The target was a DUF4327 domain-containing protein from Cyanobacteriota, possibly just one domain of it. The site was a mostly helical surface with adjoining loops, mixing aromatic, aliphatic and charged side chains.

Target sequence: MKQQVVHPMFKLQTKVKSLVDSNILKPTDGIWKMAFLYGDQWKYWKKELKAYDFSMQDPVSELLAVEEWED

The starting binder, a 123-residue nanobody: DVQLVESGGGLVQPGGSLRLSCAASGRTSSIHAMGWFRQAPGKEREFIGAIRVGSGTIYYALSEYGRFTISRDNSKNTLYLQMNSLRPEDTAVYYCAAFELVVSPPPRLNEYWGQGTLVTVSS

The two are predicted to dock like this:
């Protein structure tokens, strides 16, 4: 049985969910707002988001709706 | 408080260029990022791009890459948007925004918005 590695997008998704649950982000906020909250890592996350067809204009609720990440 | 004043909007023909300015004043040392947004009639406000003040890193929305350039004059706390090859679809009110990340629990992102400057692209 292979040991599972936590998907990088699951880590981002979990952090975004925490911010929404804390009312720092709204579900309707654009993903671009994450750049101001996690700026040092944003270049990495922007690349990953583009690879999974997310736009910076998309609401964070669309990111949160993904149940499984596939390579 | 932080106050933002946009300028440089106006009427321009298709294919033309404009340079928008956003002057920040007040408690500007607390600003972590500044950005440009636009809102066309009947549409939601759209992110154009932003710059992080400390690092100078610039983030663009993918759809506008190449025609619009963001820059900032740190000595004047002024953000610029250079818009080239303008199209009628670029007609909108353009907003400057500044963002302050407060790290004290609970963390929050304070937003400061300008009044906007109208850009009309029409022949």

Numbering runs sequentially along each chain, not by an antibody scheme. Nothing was measured in a lab: every structure and outcome came from computational prediction.

Initially, the binder's Phe37, Phe47 and Phe99 lay against target Trp32, while its Ala33, Phe47, Ala50 and Phe99 surrounded target Phe36. Each variant was built on the best design so far, and its swaps were kept only if it improved on that design.

The first variant was p.Leu101Phe + p.Glu111Asp, in CDR3. Leu101 had grazed target Leu37, and Glu111 had formed a salt bridge with target Lys33. With both swaps introduced, the nanobody became a weaker predicted binder. No reliable pose emerged, so contacts could not show whether the larger ring or the shorter acid was responsible.

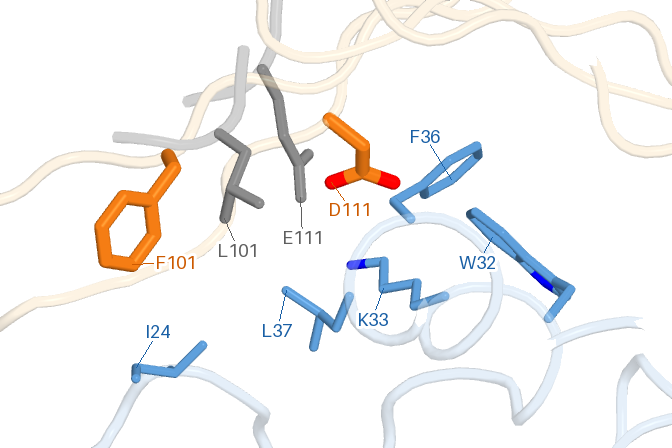
The p.Leu101Phe + p.Glu111Asp swaps, with old side chains gray, new ones orange, and target residues including Lys33 and Leu37 blue. In every panel, a dashed line is a polar contact in that particular model; only those that persist from model to model count as bonds in the text.

In p.Tyr59Val + p.Phe99Met, CDR2's Tyr59 had rested on target Ala35 and Trp42 and hydrogen-bonded to the Gly39 backbone, while CDR3's Phe99 had touched target Trp32 and Phe36. This variant was predicted to bind far more tightly than the start, and both swaps were carried forward. Val59 fitted against target Ala35, Gly39 and Trp42, and Met99 added target Lys33 to the two aromatics. Binder His32 also picked up target Leu37. Slimmer side chains may have let the surfaces settle together, though neither swap could be credited alone.

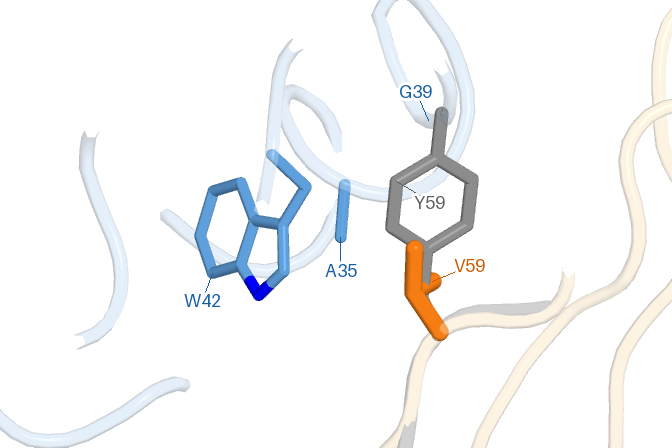
The p.Tyr59Val swap by target Ala35, Gly39 and Trp42, with the old binder laid onto the new pose.

Next came p.Arg52Tyr + p.Leu101Ile. CDR2's Arg52 had only brushed target Asp40, and Leu101 now lay against target Ile24 and Leu37. The predicted outcome for binding was a loss. Tyr52 hydrogen-bonded to the target backbone along Ala35 to Gly39, but Ile101 missed target Ile24, and binder His32 let go of target Leu37. The added bonds apparently did not repay the rearrangement.

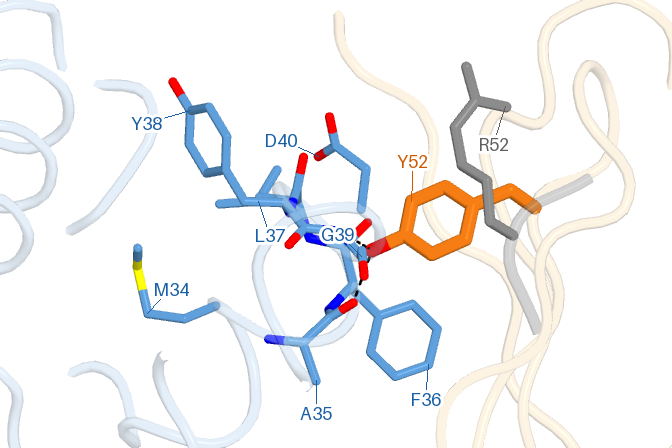
The p.Arg52Tyr swap beside the target stretch from Met34 to Asp40.

With p.Gly35Trp + p.Ser55Asn, the residues replaced were CDR1's Gly35, just within reach of target Phe36, and CDR2's Ser55, hydrogen-bonded to target Asp40. The resulting binder was modelled as far looser than the best design so far. Trp35 reached target Trp32, Asn55 lost the hydrogen bond, and the pose shifted, perhaps to make room for the indole.

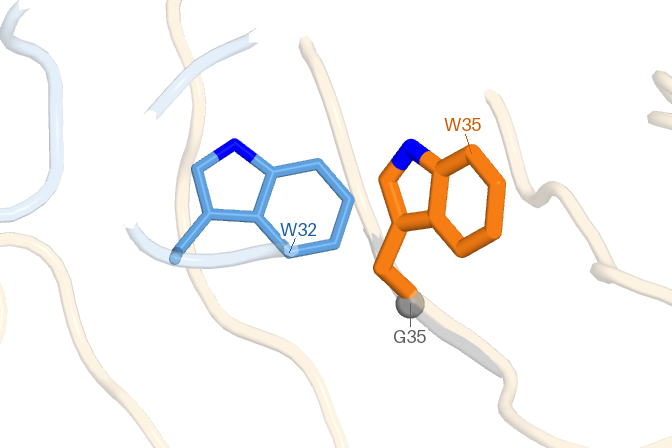
The p.Gly35Trp swap near target Trp32, with the old binder superimposed on the new pose.

The p.Met34Trp + p.Pro107Met variant changed a CDR1 residue that skimmed target Phe36 and a CDR3 proline resting on target Ile24. The computed verdict for binding was a large impairment. Both new residues kept those contacts, but binder Leu62 and Glu64 lost target Lys50. Position 34 usually points into a nanobody's core and proline stiffens loops, so the damage may have been indirect.

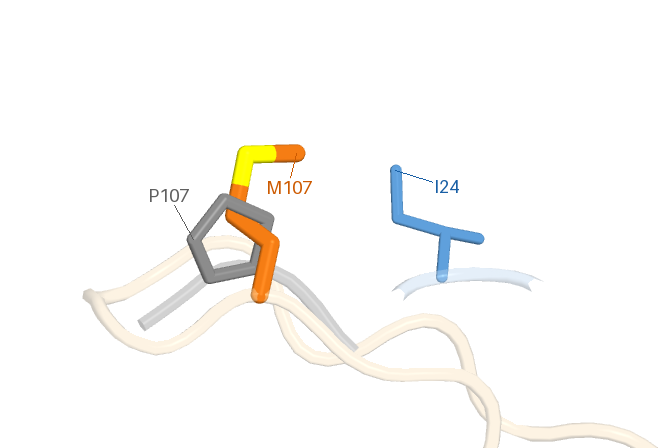
The p.Pro107Met swap next to target Ile24.

In CDR3, p.Leu109Trp + p.Glu111Trp replaced a leucine lying on target Leu37 and the glutamate paired with target Lys33. Once these went in, predicted binding became far weaker. The complex could not be placed with confidence, though crowding and the lost charge pair were both plausible causes.

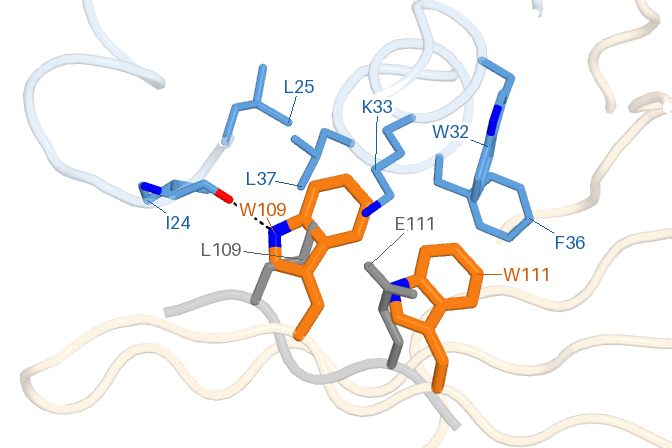
The p.Leu109Trp + p.Glu111Trp swaps with target residues including Ile24, Lys33 and Leu37.

The p.Gly35Tyr + p.Glu111Gln variant altered the glycine bordering target Phe36 and, again, the partner of target Lys33. It was expected to bind far less tightly than the best design so far. There was no dependable pose to inspect. Glutamine cannot form a salt bridge, and tyrosine may not have fitted in a glycine's place.

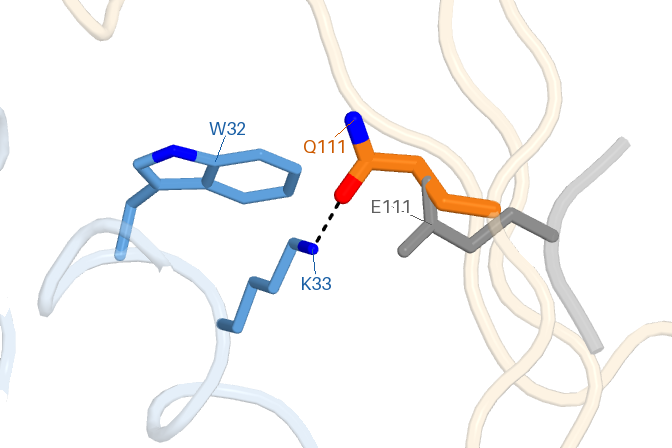
The p.Glu111Gln swap near target Trp32 and Lys33.

A single swap, p.Thr57Asp, replaced a CDR2 threonine that both leaned on target Asp40 and hydrogen-bonded to it. The modelled result for engagement was a loss. Asp57 kept only a glancing contact, probably because a hydroxyl donor had given way to a negative charge facing another.

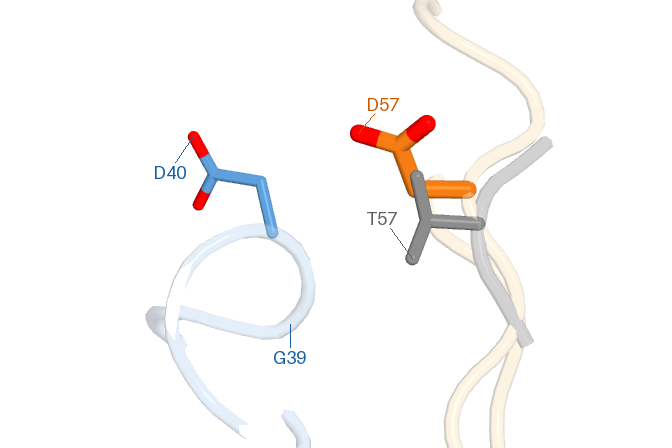
The p.Thr57Asp swap beside target Gly39 and Asp40.

Then p.His32Ile + p.Thr57Ala changed that same partner of target Asp40 along with CDR1's His32, which had touched target Leu37 and bonded to its backbone. This gave a far looser predicted binder. Ile32 scarcely reached target Leu37, Ala57 made no lasting contact, and binder Phe47 came off target Phe36. Neither new side chain can hydrogen-bond, so either could have contributed.

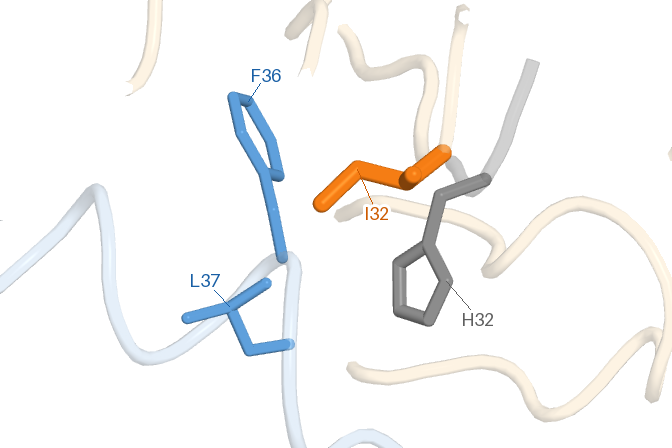
The p.His32Ile swap with target Phe36 and Leu37.

In p.Thr57Ser + p.Met99Phe, the threonine on target Asp40 was swapped together with the methionine spanning target Trp32, Lys33 and Phe36. The verdict was a large drop in predicted binding. Ser57 kept the hydrogen bond but not the close packing, while Phe99 held the aromatics and missed target Lys33. Binder Glu64 also lost its salt bridge to target Lys50. Threonine's methyl group, methionine's flexibility or both may have mattered.

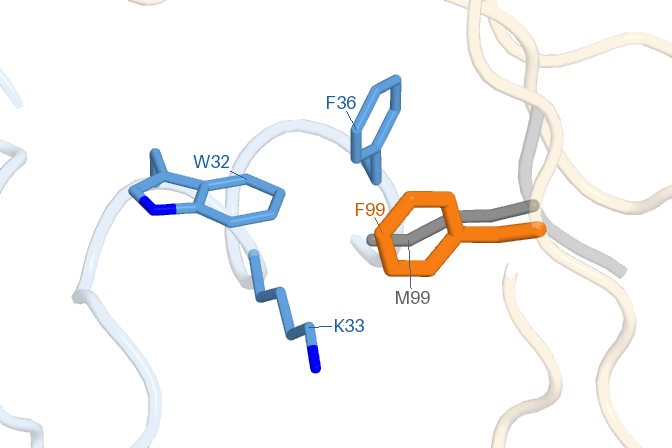
The p.Met99Phe swap with target Trp32, Lys33 and Phe36.

The p.Ser55His swap replaced the binder's other hydroxyl bonded to target Asp40. Once it was introduced, the nanobody became a far weaker predicted binder. His55 found no steady partner, and binder His32 and Phe37 lost target Leu37 and Phe36, respectively. The small serine seemed to help hold the wider interface in place.

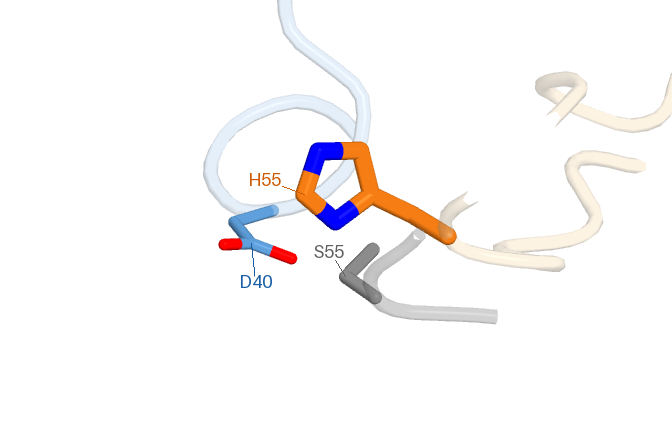
The p.Ser55His swap near target Asp40.

With p.Leu109Tyr, the CDR3 leucine on target Leu37 was changed alone. This variant was computed to bind far less tightly than the best design so far. No trustworthy pose was available to explain why, but the result, like the earlier one involving tryptophan, suggested little room for an aromatic ring here.

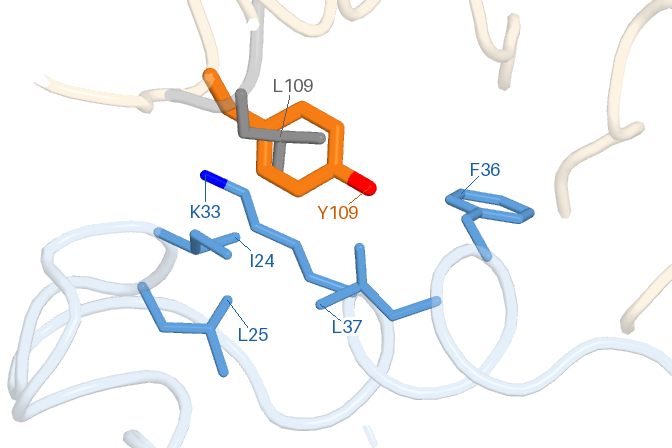
The p.Leu109Tyr swap with target residues including Ile24, Lys33 and Leu37.

The p.Thr57Pro variant returned to the threonine facing target Asp40. Its predicted outcome for engagement was a large loss. Pro57 only grazed the aspartate, binder His32 left target Leu37, and binder Arg45 lost a backbone hydrogen bond to target Gln57. Proline has no hydrogen bond donor and may also have distorted CDR2.

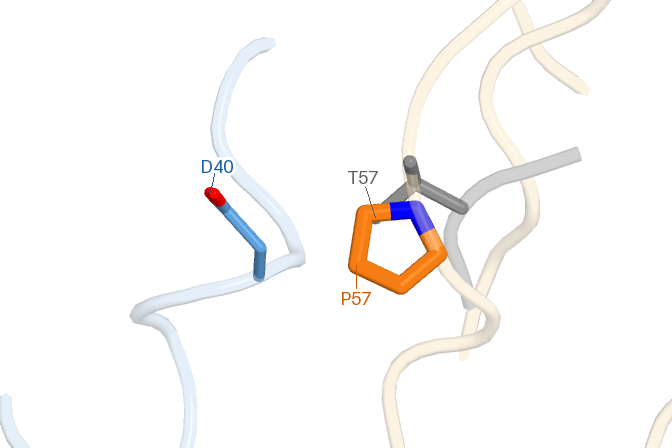
The p.Thr57Pro swap beside target Asp40, with the old binder overlaid on the new pose.

In p.His32Leu, the histidine that touched target Leu37 and bonded to its backbone was swapped by itself. The resulting binder was modelled as far looser. Leu32 merely skimmed target Phe36 and Leu37, and binder Glu64 parted from target Lys50. As with isoleucine, a nonpolar side chain apparently could not stand in for a ring able to bond to the target backbone.

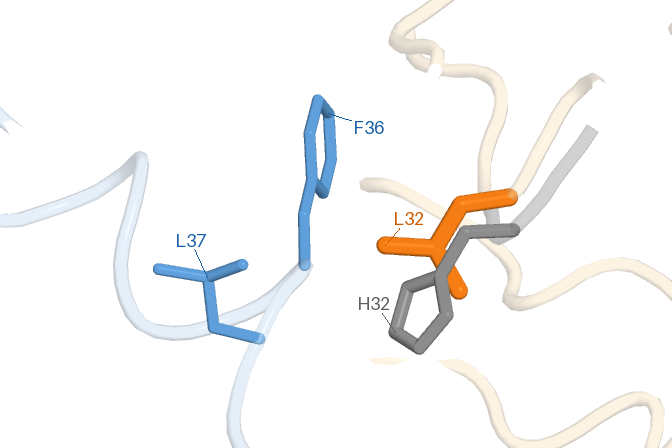
The p.His32Leu swap next to target Phe36 and Leu37.

The p.Ala50Met swap lengthened a CDR2 residue that sat against target Phe36. The computed verdict for binding was an improvement, and the swap was carried forward. Met50 covered target Ala35 as well as Phe36, and binder Glu46 reached target Gln57. Binder His32 and Arg52 now bonded to the target Phe36 backbone, although His32 gave up target Leu37. The flexible side chain probably filled space that alanine had left empty.

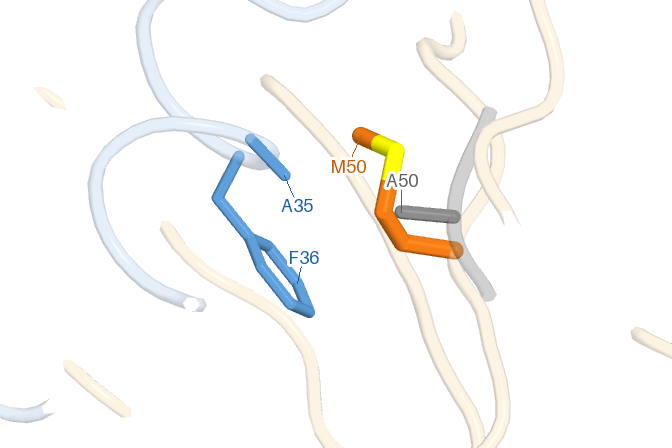
The p.Ala50Met swap with target Ala35 and Phe36.

On that background, p.Ser55Gly removed the serine side chain bonded to target Asp40. With it introduced, predicted binding became far weaker. Gly55 made no consistent contact, and binder Arg52 lost its bond to the target Phe36 backbone. Since a smaller residue fared poorly just as larger ones had, the hydroxyl itself was probably what counted.

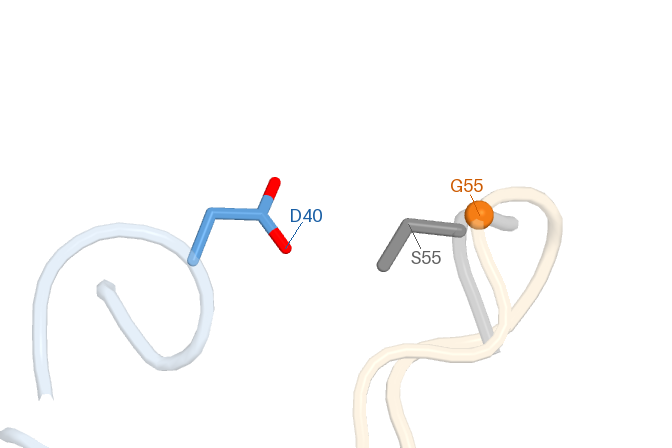
The p.Ser55Gly swap near target Asp40.

The p.Val59Tyr + p.Met99Phe variant restored two starting residues. Val59 had lain on target Ala35, Gly39 and Trp42, and Met99 on target Trp32, Lys33 and Phe36. It was predicted to bind far less tightly than the best design so far. Tyr59 regained its bond to the target Gly39 backbone, but Phe99 missed target Lys33, and binder His32, Phe37 and Phe47 all lost contacts with target Phe36. One or both rings may have propped the surfaces apart.

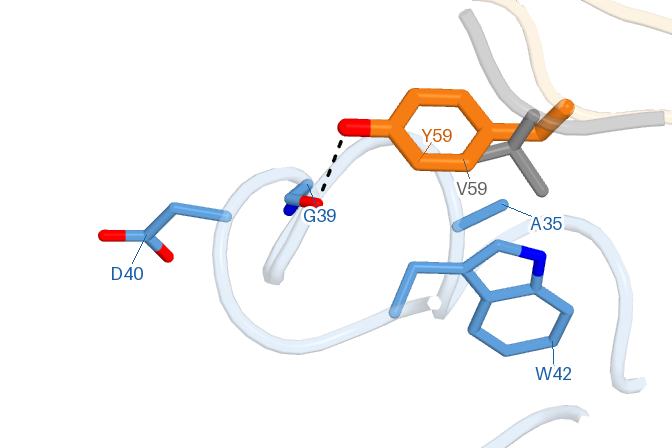
The p.Val59Tyr swap with target Ala35, Gly39, Asp40 and Trp42.

In CDR1, p.Ala33Tyr replaced an alanine lying directly against target Phe36. The modelled outcome for engagement was a large loss. The pose was too uncertain to read contacts from, but a tyrosine may well have overfilled a space suited to a methyl group.

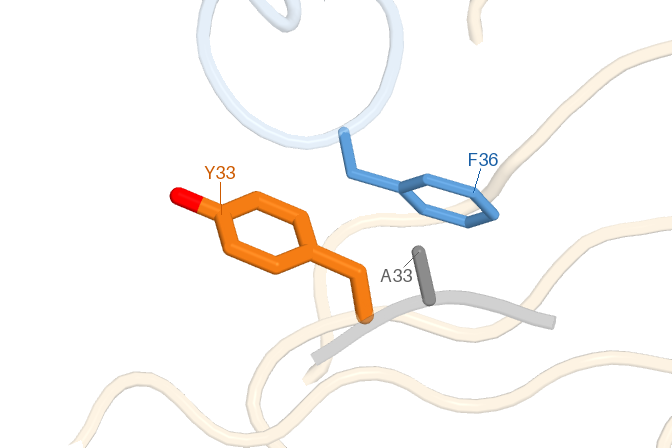
The p.Ala33Tyr swap beside target Phe36.

With p.Gly35Met + p.Val59Ile, the swaps fell on the glycine near target Phe36 and the valine on target Ala35, Gly39 and Trp42. The result was a far looser predicted binder. Met35 touched target Trp32, and Ile59 kept only target Trp42. Binder Phe37 and Phe47 came off target Phe36 as other side chains moved onto it. Extra bulk at either position could have upset the fit.

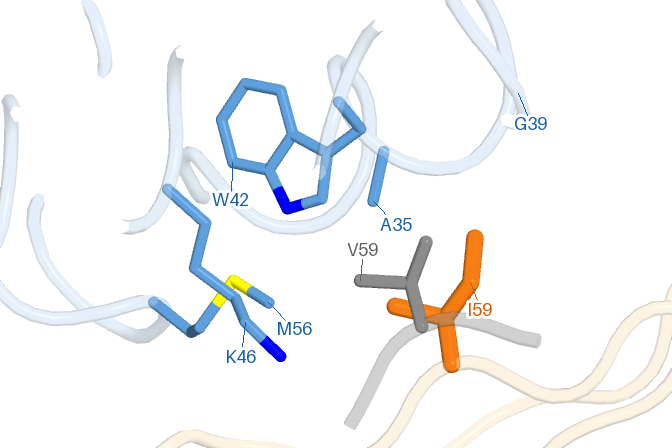
The p.Val59Ile swap with target residues including Ala35, Gly39 and Trp42.

The best design overall was p.Ala50Met + p.Tyr59Val + p.Phe99Met. It was predicted to bind far better than the start, with moderate confidence in the modelled interface.

Final sequence: DVQLVESGGGLVQPGGSLRLSCAASGRTSSIHAMGWFRQAPGKEREFIGMIRVGSGTIVYALSEYGRFTISRDNSKNTLYLQMNSLRPEDTAVYYCAAMELVVSPPPRLNEYWGQGTLVTVSS

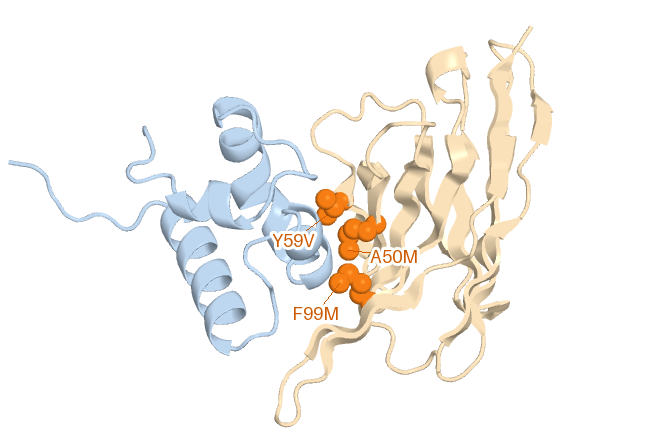
The whole final complex, with the target pale blue, the binder pale orange, and side chains that differ from the start as orange spheres.

For this target, the predictions favored a close nonpolar fit around its Trp32 and Phe36. Binder Phe37, Phe47 and Met99 touched both rings, with Trp113 on the first and Ala33 and Met50 on the second. Methionine did better than alanine at binder position 50, and the compact Val59 with the flexible Met99 did better, as a pair, than aromatics. Binder Leu101, Pro107 and Leu109 covered the patch formed by target Ile24 and Leu37, while binder Leu62 lay against target Lys46, Leu49, Lys50 and Met56.

Around that core, the predictions favored specific polar partners: binder Ser55 and Thr57 offering hydroxyls to target Asp40, binder Arg52 pairing with its charge, and binder His32 bonding to the target backbone. Binder Glu111 opposite target Lys33 also looked worth keeping, although it was never changed alone. The predictions argued against aromatic rings at binder positions 33 and 109, aliphatic residues at 32, an acid at 57, and removing either hydroxyl. Bulk at binder position 35, tried only alongside other swaps, also looked unfavorable. An added hydrogen bond did not rescue variants in which the surrounding packing was disturbed.